# Fitting a nanobody to a rhodanese-like domain

How can one binder satisfy a surface that is both oily and charged? On this rhodanese-like domain-containing protein from Gammaproteobacteria, nonpolar side chains lie beside exposed strand backbone, a glutamate and a lysine-bearing helix. A nanobody must cover the nonpolar parts while leaving the polar groups with partners or water. The structures and binding effects described here may be plausible, but all are computed and none is measured.

Target sequence: MKIIGDDDVVFVDVREAGEITKNGKIRGAVHVPRGVLEFQIDPSSSMHNDVFSSGKKIIFYCASGGRSMLAAGVAAEMGLSDPVFLEGGFKAWEKAGGAIDRESE

Starting nanobody: QVQLAESGGGLVQPGGSLRLSCSASGGIFSLDAIGWYRQAPGKQRELVASIIGVSPAFTNYADSVKGRFTISRDNVEKRVYLEMNNLKPEDTAVYYCNAYYNGIDYWGQGTQVTVSS

Modelled complex:
């Protein structure tokens, strides 16, 4: 899958770990379950994930887009610059032939 | 209801070029993923090119068409294009526009592309 116009993006997968184990994730995605997202965004939290302070454009995704749309909204309220989500989620990515990282088994 | 219409097919000599167009109409126009597939007689339908996302957008191509075909999208006009250059006889097929939205695949009627001298 080739990025048009910018190679400075990162996918953030907000699904539960079991969904990744079962179905894989978008290649190179950082896993941040929805339930801890705010703690990982907050730079003052001990759970802060450096991806959110990296300066990269954040693209949230889940299975079909609902959770990640709300995640992008929360991230914007918390001060991330122009967070977006992948419409159609992981399912649309698979349909489009996108590169996927799968766990062994 | 999403409705897709392809145009731009036809007969072309090897080495020639064509541009296919796909327009989407009907209710909600928020399409999750859009692609071009092709099917030659006796073969399975195969993905040729796809585009997903808006800003940024991501594209994918079948190995057999990389460097020769380009997919693009006009979000204002709700159109998707496939620019086909350096066409070869093995590109002969019916080309279908596909949109994936809300878990459902939508297909156009297809447009014939024939590459023959």
């Amino acid at each position: 899958m080739k990025i048009i116009g910018d190679d400075d993006v990162v996918f953030v997968d907000v699904r539960e770990a079991g969904e990744i184990t079962k179905n894989g994730k978008i290649r190179g995605a950082v896993h941040v379950p929805r339930g801890v997202l705010e703690f990982q965004i907050d730079p003052s939290s001990s759970m802060h994930n450096d991806v959110f302070s990296s300066g990269k454009k954040i693209i949230f995704y889940c299975a079909s887009g609902g959770r990640s749309m709300l995640a992008a909204g929360v991230a914007a309220e918390m001060g991330l610059s122009d967070p977006v989500f992948l419409e159609g989620g992981f399912k649309a990515w698979e349909k489009a032939g996108g590169a996927i990282d799968r766990e062994s088994e | 209801q999403v409705q897709l219409a392809e145009s731009g097919g036809g007969l072309v000599q090897p080495g020639g070029s064509l541009r296919l167009s796909c327009s989407a109409s009907g209710g909600i126009f928020s399409l999750d993923a859009i692609g071009w597939y092709r099917q030659a007689p006796g073969k399975q339908r195969e993905l040729v090119a796809s585009i997903i996302g808006v800003s940024p957008a991501f594209t994918n191509y079948a190995d057999s068409v990389k460097g020769r075909f380009t997919i693009s999208r006009d979000n204002v006009e709700k159109r998707v294009y496939l620019e086909m250059n350096n066409l070869k006889p093995e590109d002969t097929a019916v080309y279908y526009c596909n949109a994936y939205y809300n878990g459902i695949d939508y297909w156009g009627q297809g447009t014939q592309v024939t590459v023959s001298s």

Residues are numbered sequentially along each chain, not by an antibody scheme. Every substitution is in the binder, and each variant is compared with the parent sequence, the best design up to that point.

## The binding loops and the target's strands

Problem: What follows from changing alanine 57 to arginine in CDR2?

Solution: The substitution is predicted to impair binding. Binder Ala57 forms a backbone-to-backbone hydrogen bond with target Ile4, whereas arginine keeps no lasting contact. Binder Ile52 also loses target Leu86 and Ala92, suggesting that the long, charged side chain displaces the loop.

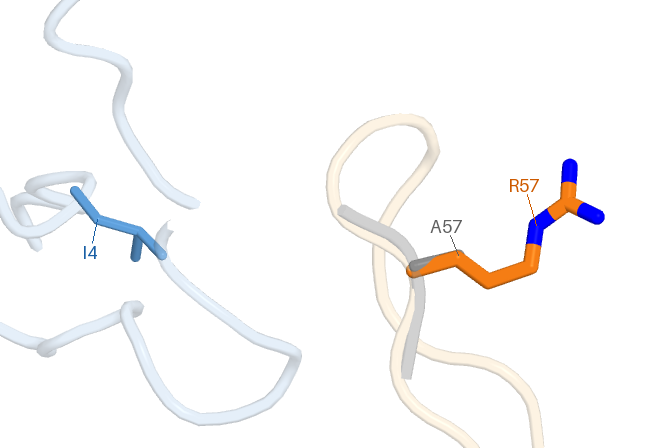
Alanine 57 to arginine beside target Ile4, with the old side chain gray, the new one orange and target residues blue. Each close-up shows one of several predicted models, with close polar atoms joined by dashes; the text goes by what most predictions agree on, which may be fewer bonds.

Problem: How does a CDR2 variant with alanine 57 to aspartate and phenylalanine 58 to aspartate fare?

Solution: It scores far below the parent sequence and cannot be placed reliably on the target. In the parent sequence, Phe58 nestles among target Met1, Ile3, Phe11, Ile59 and Trp93. Burying a carboxylate there would probably be costly, though the change at the backbone-bonded position 57 may also contribute.

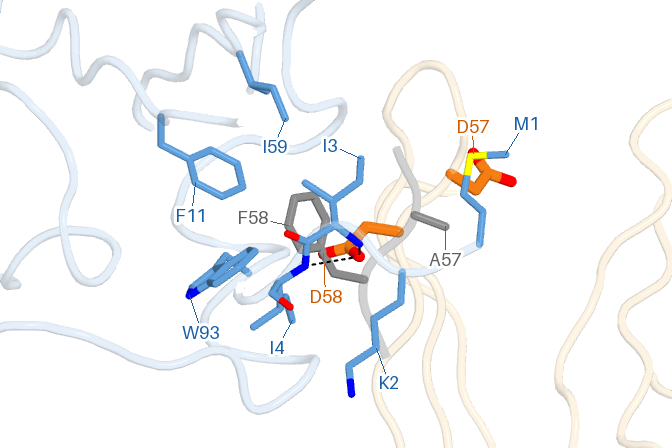
Alanine 57 to aspartate and phenylalanine 58 to aspartate, with target Ile3, Ile4, Phe11, Ile59 and Trp93.

Problem: One variant changes leucine 31 to lysine in CDR1, proline 56 to tyrosine in CDR2 and tyrosine 100 to arginine in CDR3. What is expected?

Solution: Predicted binding is greatly impaired, with no dependable bound structure. Binder Leu31 has no persistent contact, but Pro56 rests against target Lys57 and Ile59, and Tyr100 against target Lys91, Ala92 and Lys95. Tyrosine may crowd the first site, or arginine may repel the lysines at the second; the effects cannot be separated.

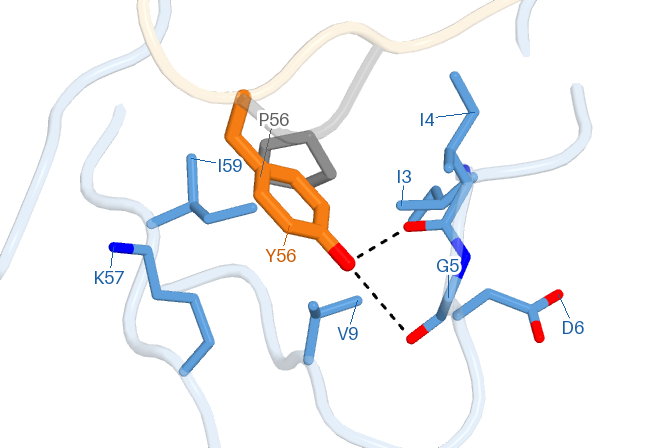
Proline 56 to tyrosine, near target Ile4, Val9, Lys57 and Ile59.

## The target's helix and adjoining loop

Problem: What is the effect of isoleucine 52 to valine in CDR2, with tyrosine 100 to tryptophan and glycine 103 to aspartate in CDR3?

Solution: This variant scores above the parent sequence and replaces it. Binder Val52 retains target Ala92, Trp93 and Ala96 while trading Leu86 for Met1. Binder Trp100 lies against target Ala92 and Lys95, and Asp103 makes a salt bridge to target Lys91 where glycine had no lasting contact. The charge pairing is a plausible benefit, but no substitution can be credited alone.

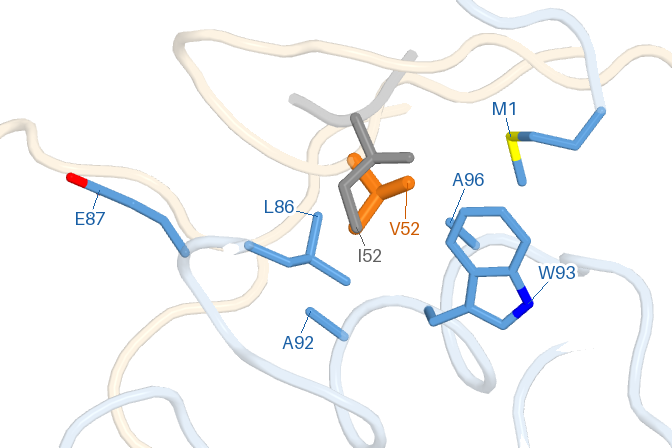
Isoleucine 52 to valine, among target Met1, Leu86, Ala92, Trp93 and Ala96.

Problem: How does valine 54 to arginine, in CDR2, compare?

Solution: Predicted binding is essentially unchanged, so valine stays. Arginine preserves valine's contact with target Glu87 and adds a salt bridge and a backbone hydrogen bond to it. An exposed ion pair may only repay the cost of shedding water and restraining a flexible side chain.

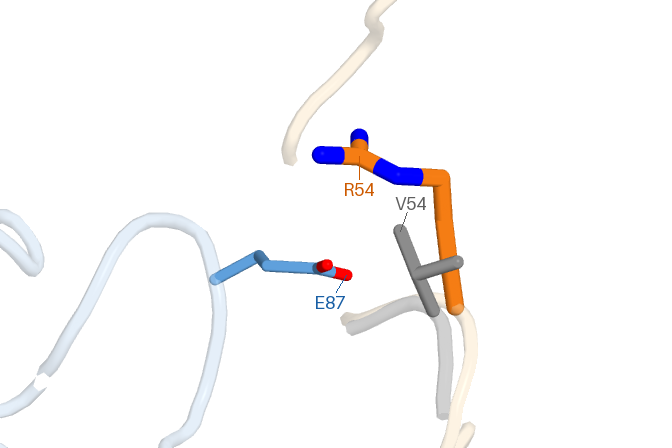
Valine 54 to arginine, beside target Glu87.

Problem: What happens when CDR2 takes glycine 53 to glutamine, serine 55 to tyrosine and threonine 59 to isoleucine?

Solution: The score falls far below that of the parent sequence, and no trustworthy complex emerges. Binder Gly53 and Ser55 only graze the target loop from Val84 to Glu87, while Thr59 hydrogen bonds to target Lys2 through the backbones. Added bulk may disrupt the loop's shape or that pairing, but the responsible substitution is unknown.

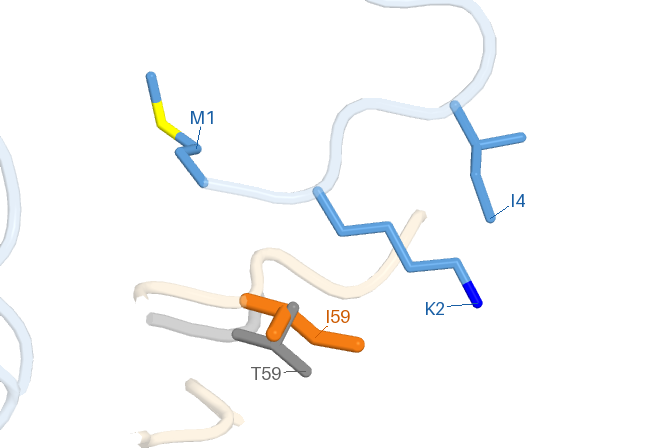
Threonine 59 to isoleucine, with target Met1, Lys2 and Ile4.

Problem: Consider serine 50 to isoleucine with phenylalanine 58 to methionine, both in CDR2. How does the pair score?

Solution: It scores below the parent sequence. Binder Ile50 touches target Lys95 and Ala96 but cannot keep serine's hydrogen bond to the Ala96 backbone. Binder Met58 reaches most of phenylalanine's partners yet misses target Ile59, and Val52 loses target Trp93. Losing either the hydroxyl or the rigid ring could be responsible.

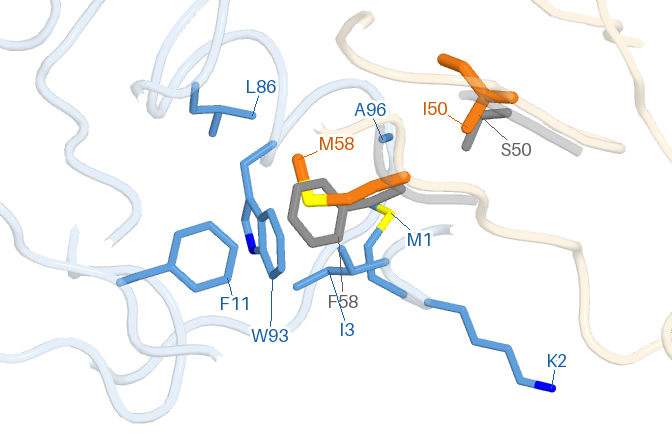
Serine 50 to isoleucine and phenylalanine 58 to methionine, with target Phe11, Leu86, Trp93 and Ala96.

## The rim of the interface

Problem: What does leucine 31 to phenylalanine do in CDR1?

Solution: It is predicted to improve binding and joins the parent sequence. Neither side chain stays in contact with the target, although binder Asn98 gains a hydrogen bond to target Lys95. The contacts do not clearly explain the gain, which may be an indirect effect of loop shape.

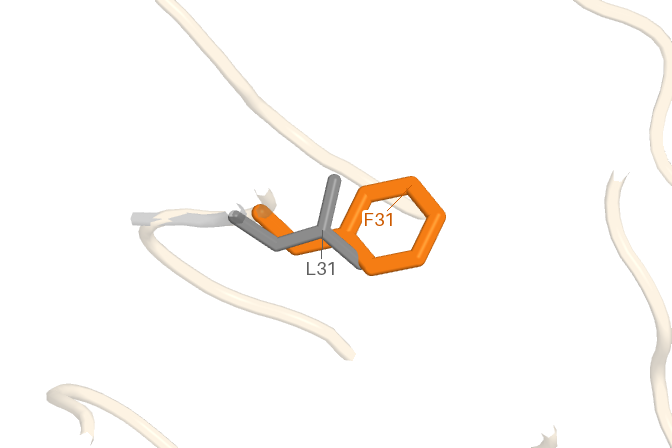
Leucine 31 to phenylalanine, with no target residue near enough to draw.

Problem: Where does a variant with glycine 53 to aspartate in CDR2 and aspartate 103 to glutamate in CDR3 land?

Solution: Below the parent sequence. Binder Glu103 keeps the salt bridge to target Lys91, and Asp53, like glycine, merely skims target Leu86 and Glu87. However, binder Val52 shifts from target Ala92 and Ala96 toward Leu86. An acid near Glu87, or the loss of glycine's flexibility, may move CDR2, though the longer glutamate cannot be excluded.

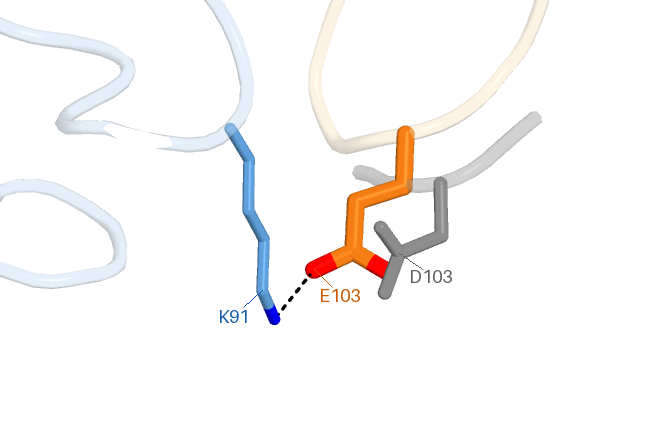
Aspartate 103 to glutamate, facing target Lys91.

## The nonpolar patch and its surroundings

Problem: What is expected of phenylalanine 58 to valine in CDR2?

Solution: This substitution is predicted to impair binding. Phenylalanine reaches target Phe11, Ile59, Leu86 and Trp93, of which valine retains only Trp93. Binder Asn60 and Asn98 also lose hydrogen bonds to the target. Being nonpolar seems insufficient here without the right size and shape.

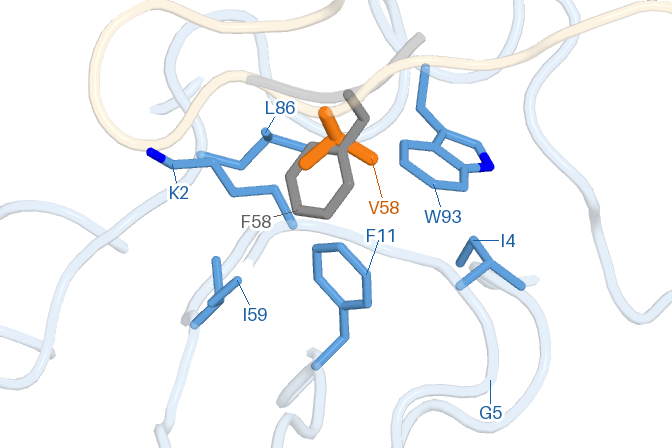
Phenylalanine 58 to valine, with target Phe11, Ile59, Leu86 and Trp93.

Problem: How do serine 55 to arginine and phenylalanine 58 to tyrosine fare together in CDR2?

Solution: The pair scores below the parent sequence. Binder Arg55, like serine, only brushes the target near Phe85. Binder Tyr58 keeps target Phe11 and Trp93 and gains Ile3, but loses Ile59 and Leu86. Its hydroxyl may suit these oily surroundings poorly, although the arginine could share the cost.

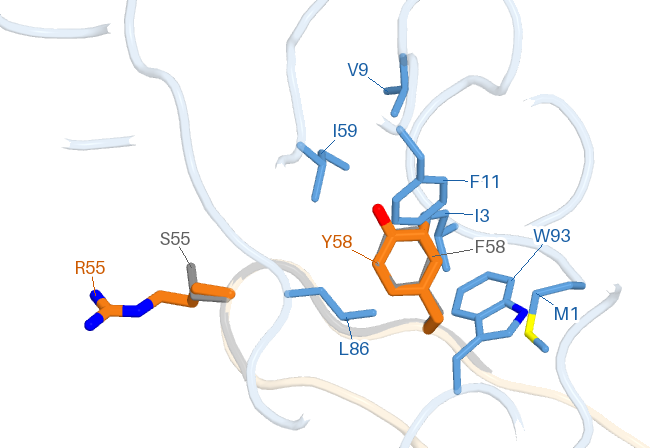
Serine 55 to arginine and phenylalanine 58 to tyrosine, with target Ile3, Phe11, Ile59, Leu86 and Trp93.

Problem: What results from alanine 33 to valine in CDR1 and proline 56 to valine in CDR2?

Solution: Predicted binding improves, and both substitutions are carried forward. Binder Val33 sits against target Ala92, Lys95 and Ala96, which alanine scarcely reaches. Binder Val56 adds target Ile4 to proline's partners, Ile59 and Val84. Binder Asp32 also loses its close approach to the like-charged target Glu87. The valines probably fill small gaps, but their separate contributions are unknown.

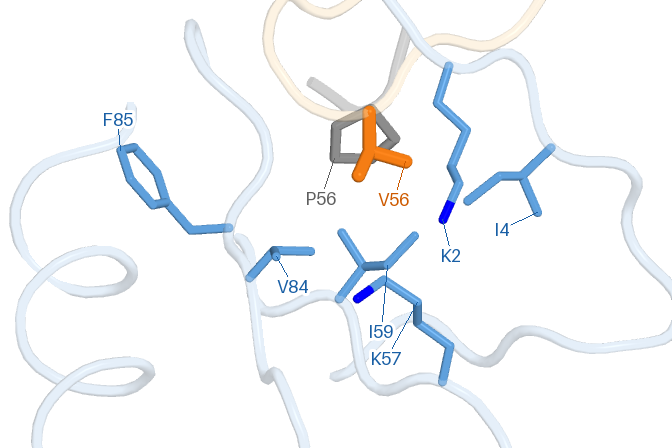
Proline 56 to valine, with target Ile4, Lys57, Ile59 and Val84.

Problem: What is the effect of isoleucine 34 to leucine in CDR1?

Solution: The variant scores about level with the parent sequence, which keeps isoleucine. Neither residue maintains contact with the target, so this exchange of similar side chains probably leaves the interface undisturbed.

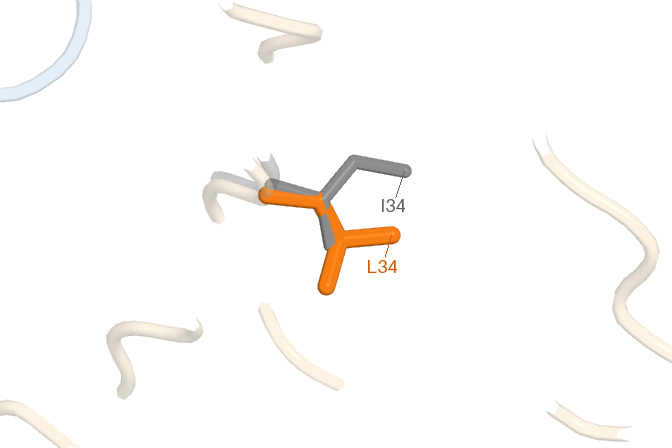
Isoleucine 34 to leucine, with no target residue close enough to show.

Problem: What is the effect of isoleucine 51 to leucine in CDR2?

Solution: It is predicted to impair binding. Binder Ile51 touches target Met1, while leucine has no lasting contact, and binder Ala57 and Arg73 lose Met1 as well. Isoleucine's branching close to the backbone may help shape a cradle for the methionine.

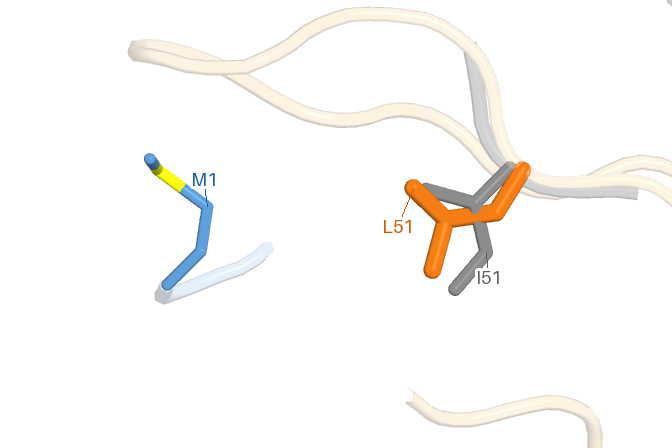
Isoleucine 51 to leucine, beside target Met1.

Problem: How does phenylalanine 58 to tryptophan in CDR2, with asparagine 98 to tryptophan in CDR3, compare?

Solution: The parent sequence scores above this variant. Binder Trp58 keeps target Phe11 and Trp93 but exchanges Ile59 for Val9. Binder Trp98 leans on target Lys95 without asparagine's hydrogen bond, and Tyr37 loses its own hydrogen bond to that lysine. Either large ring may be at fault, through poorer fit or lost polar partners.

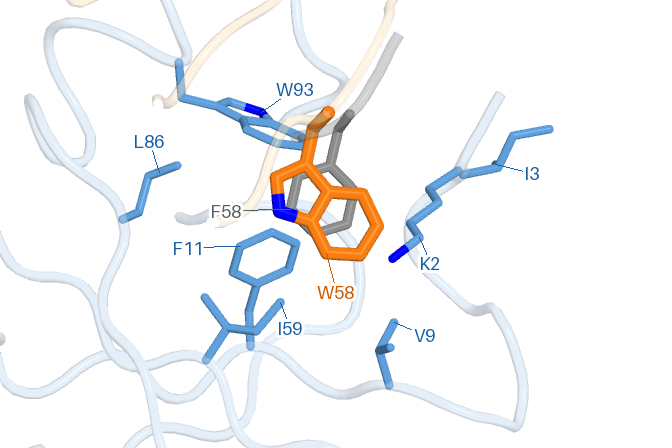
Phenylalanine 58 to tryptophan, with target Val9, Phe11, Ile59 and Trp93.

## CDR2 against the helix and loop

Problem: What follows from valine 52 to arginine in CDR2?

Solution: Predicted binding is severely impaired, and the nanobody's placement becomes uncertain. Binder Val52 fits against target Ala92, Trp93 and Ala96. This nonpolar site accommodates isoleucine or valine but probably cannot house a long, charged side chain.

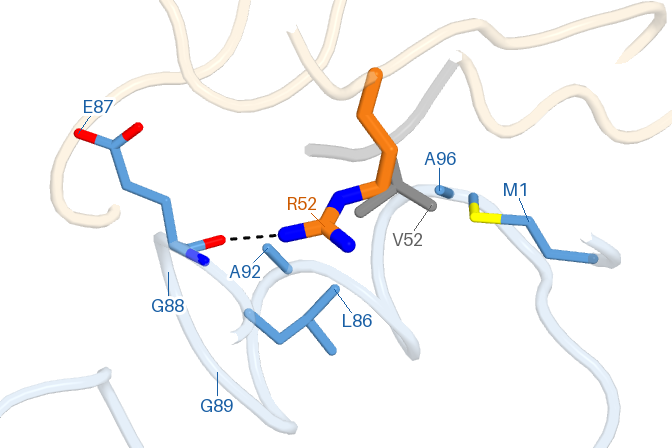
Valine 52 to arginine, near target Leu86, Glu87, Ala92 and Ala96.

Problem: What follows from valine 54 to alanine in CDR2?

Solution: The score hardly moves, and valine is retained. Both residues touch target Glu87 and hydrogen bond to it through the binder's backbone. Since arginine is also neutral here, side-chain identity appears to matter little.

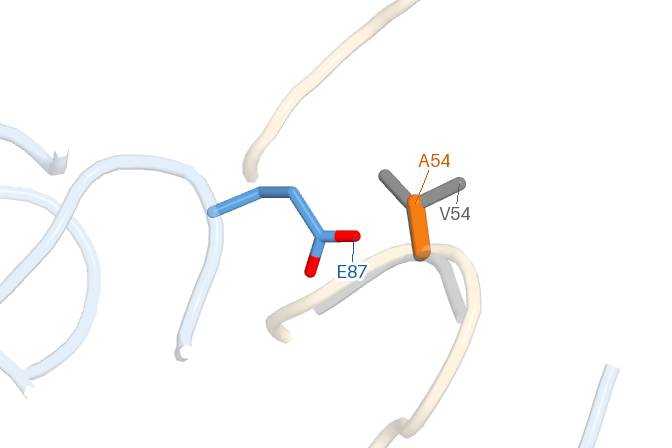
Valine 54 to alanine, beside target Glu87.

## What the target wants

The best design overall carries Phe31, Val33, Val52, Val56, Trp100 and Asp103. It scores far above the starting nanobody, and its interface is modelled with confidence.

Final nanobody: QVQLAESGGGLVQPGGSLRLSCSASGGIFSFDVIGWYRQAPGKQRELVASIVGVSVAFTNYADSVKGRFTISRDNVEKRVYLEMNNLKPEDTAVYYCNAWYNDIDYWGQGTQVTVSS

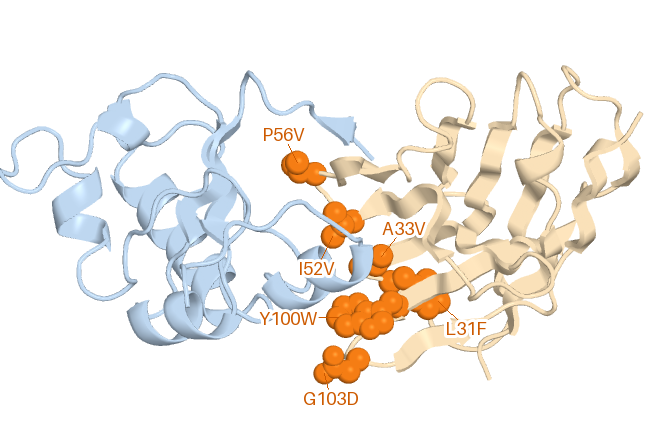
The final complex, with the target pale blue, the binder pale orange and side chains that differ from the start as orange spheres.

The predictions favor a closely fitted nonpolar center. Binder position 58 does best as phenylalanine, against target Phe11, Ile59 and Trp93. Compact branched side chains suit binder positions 33 and 52 on the target helix and position 56 near target Ile4, Ile59 and Val84, although the valines arrive only in combinations. Binder Ile51 covers target Met1, while the small Ala57 permits backbone pairing with target Lys2 and Ile4.

Around this center, the predictions favor polar partners. Binder Ser50 bonds to the backbone of target Ala96. Binder Tyr37, Asn98 and Asp105 engage target Lys95, Asp103 pairs with target Lys91, and Trp100 lies against both lysines. Binder Phe31 appears to help indirectly, while position 54 tolerates varied side chains.

The predictions argue against arginine at binder position 52 or 57, leucine at 51 and valine at 58. With less certainty, because the substitutions come in groups, they also discourage other replacements of Phe58, loss of the hydrogen-bonding side chains at 50 and 98, and larger residues at 53 and 55.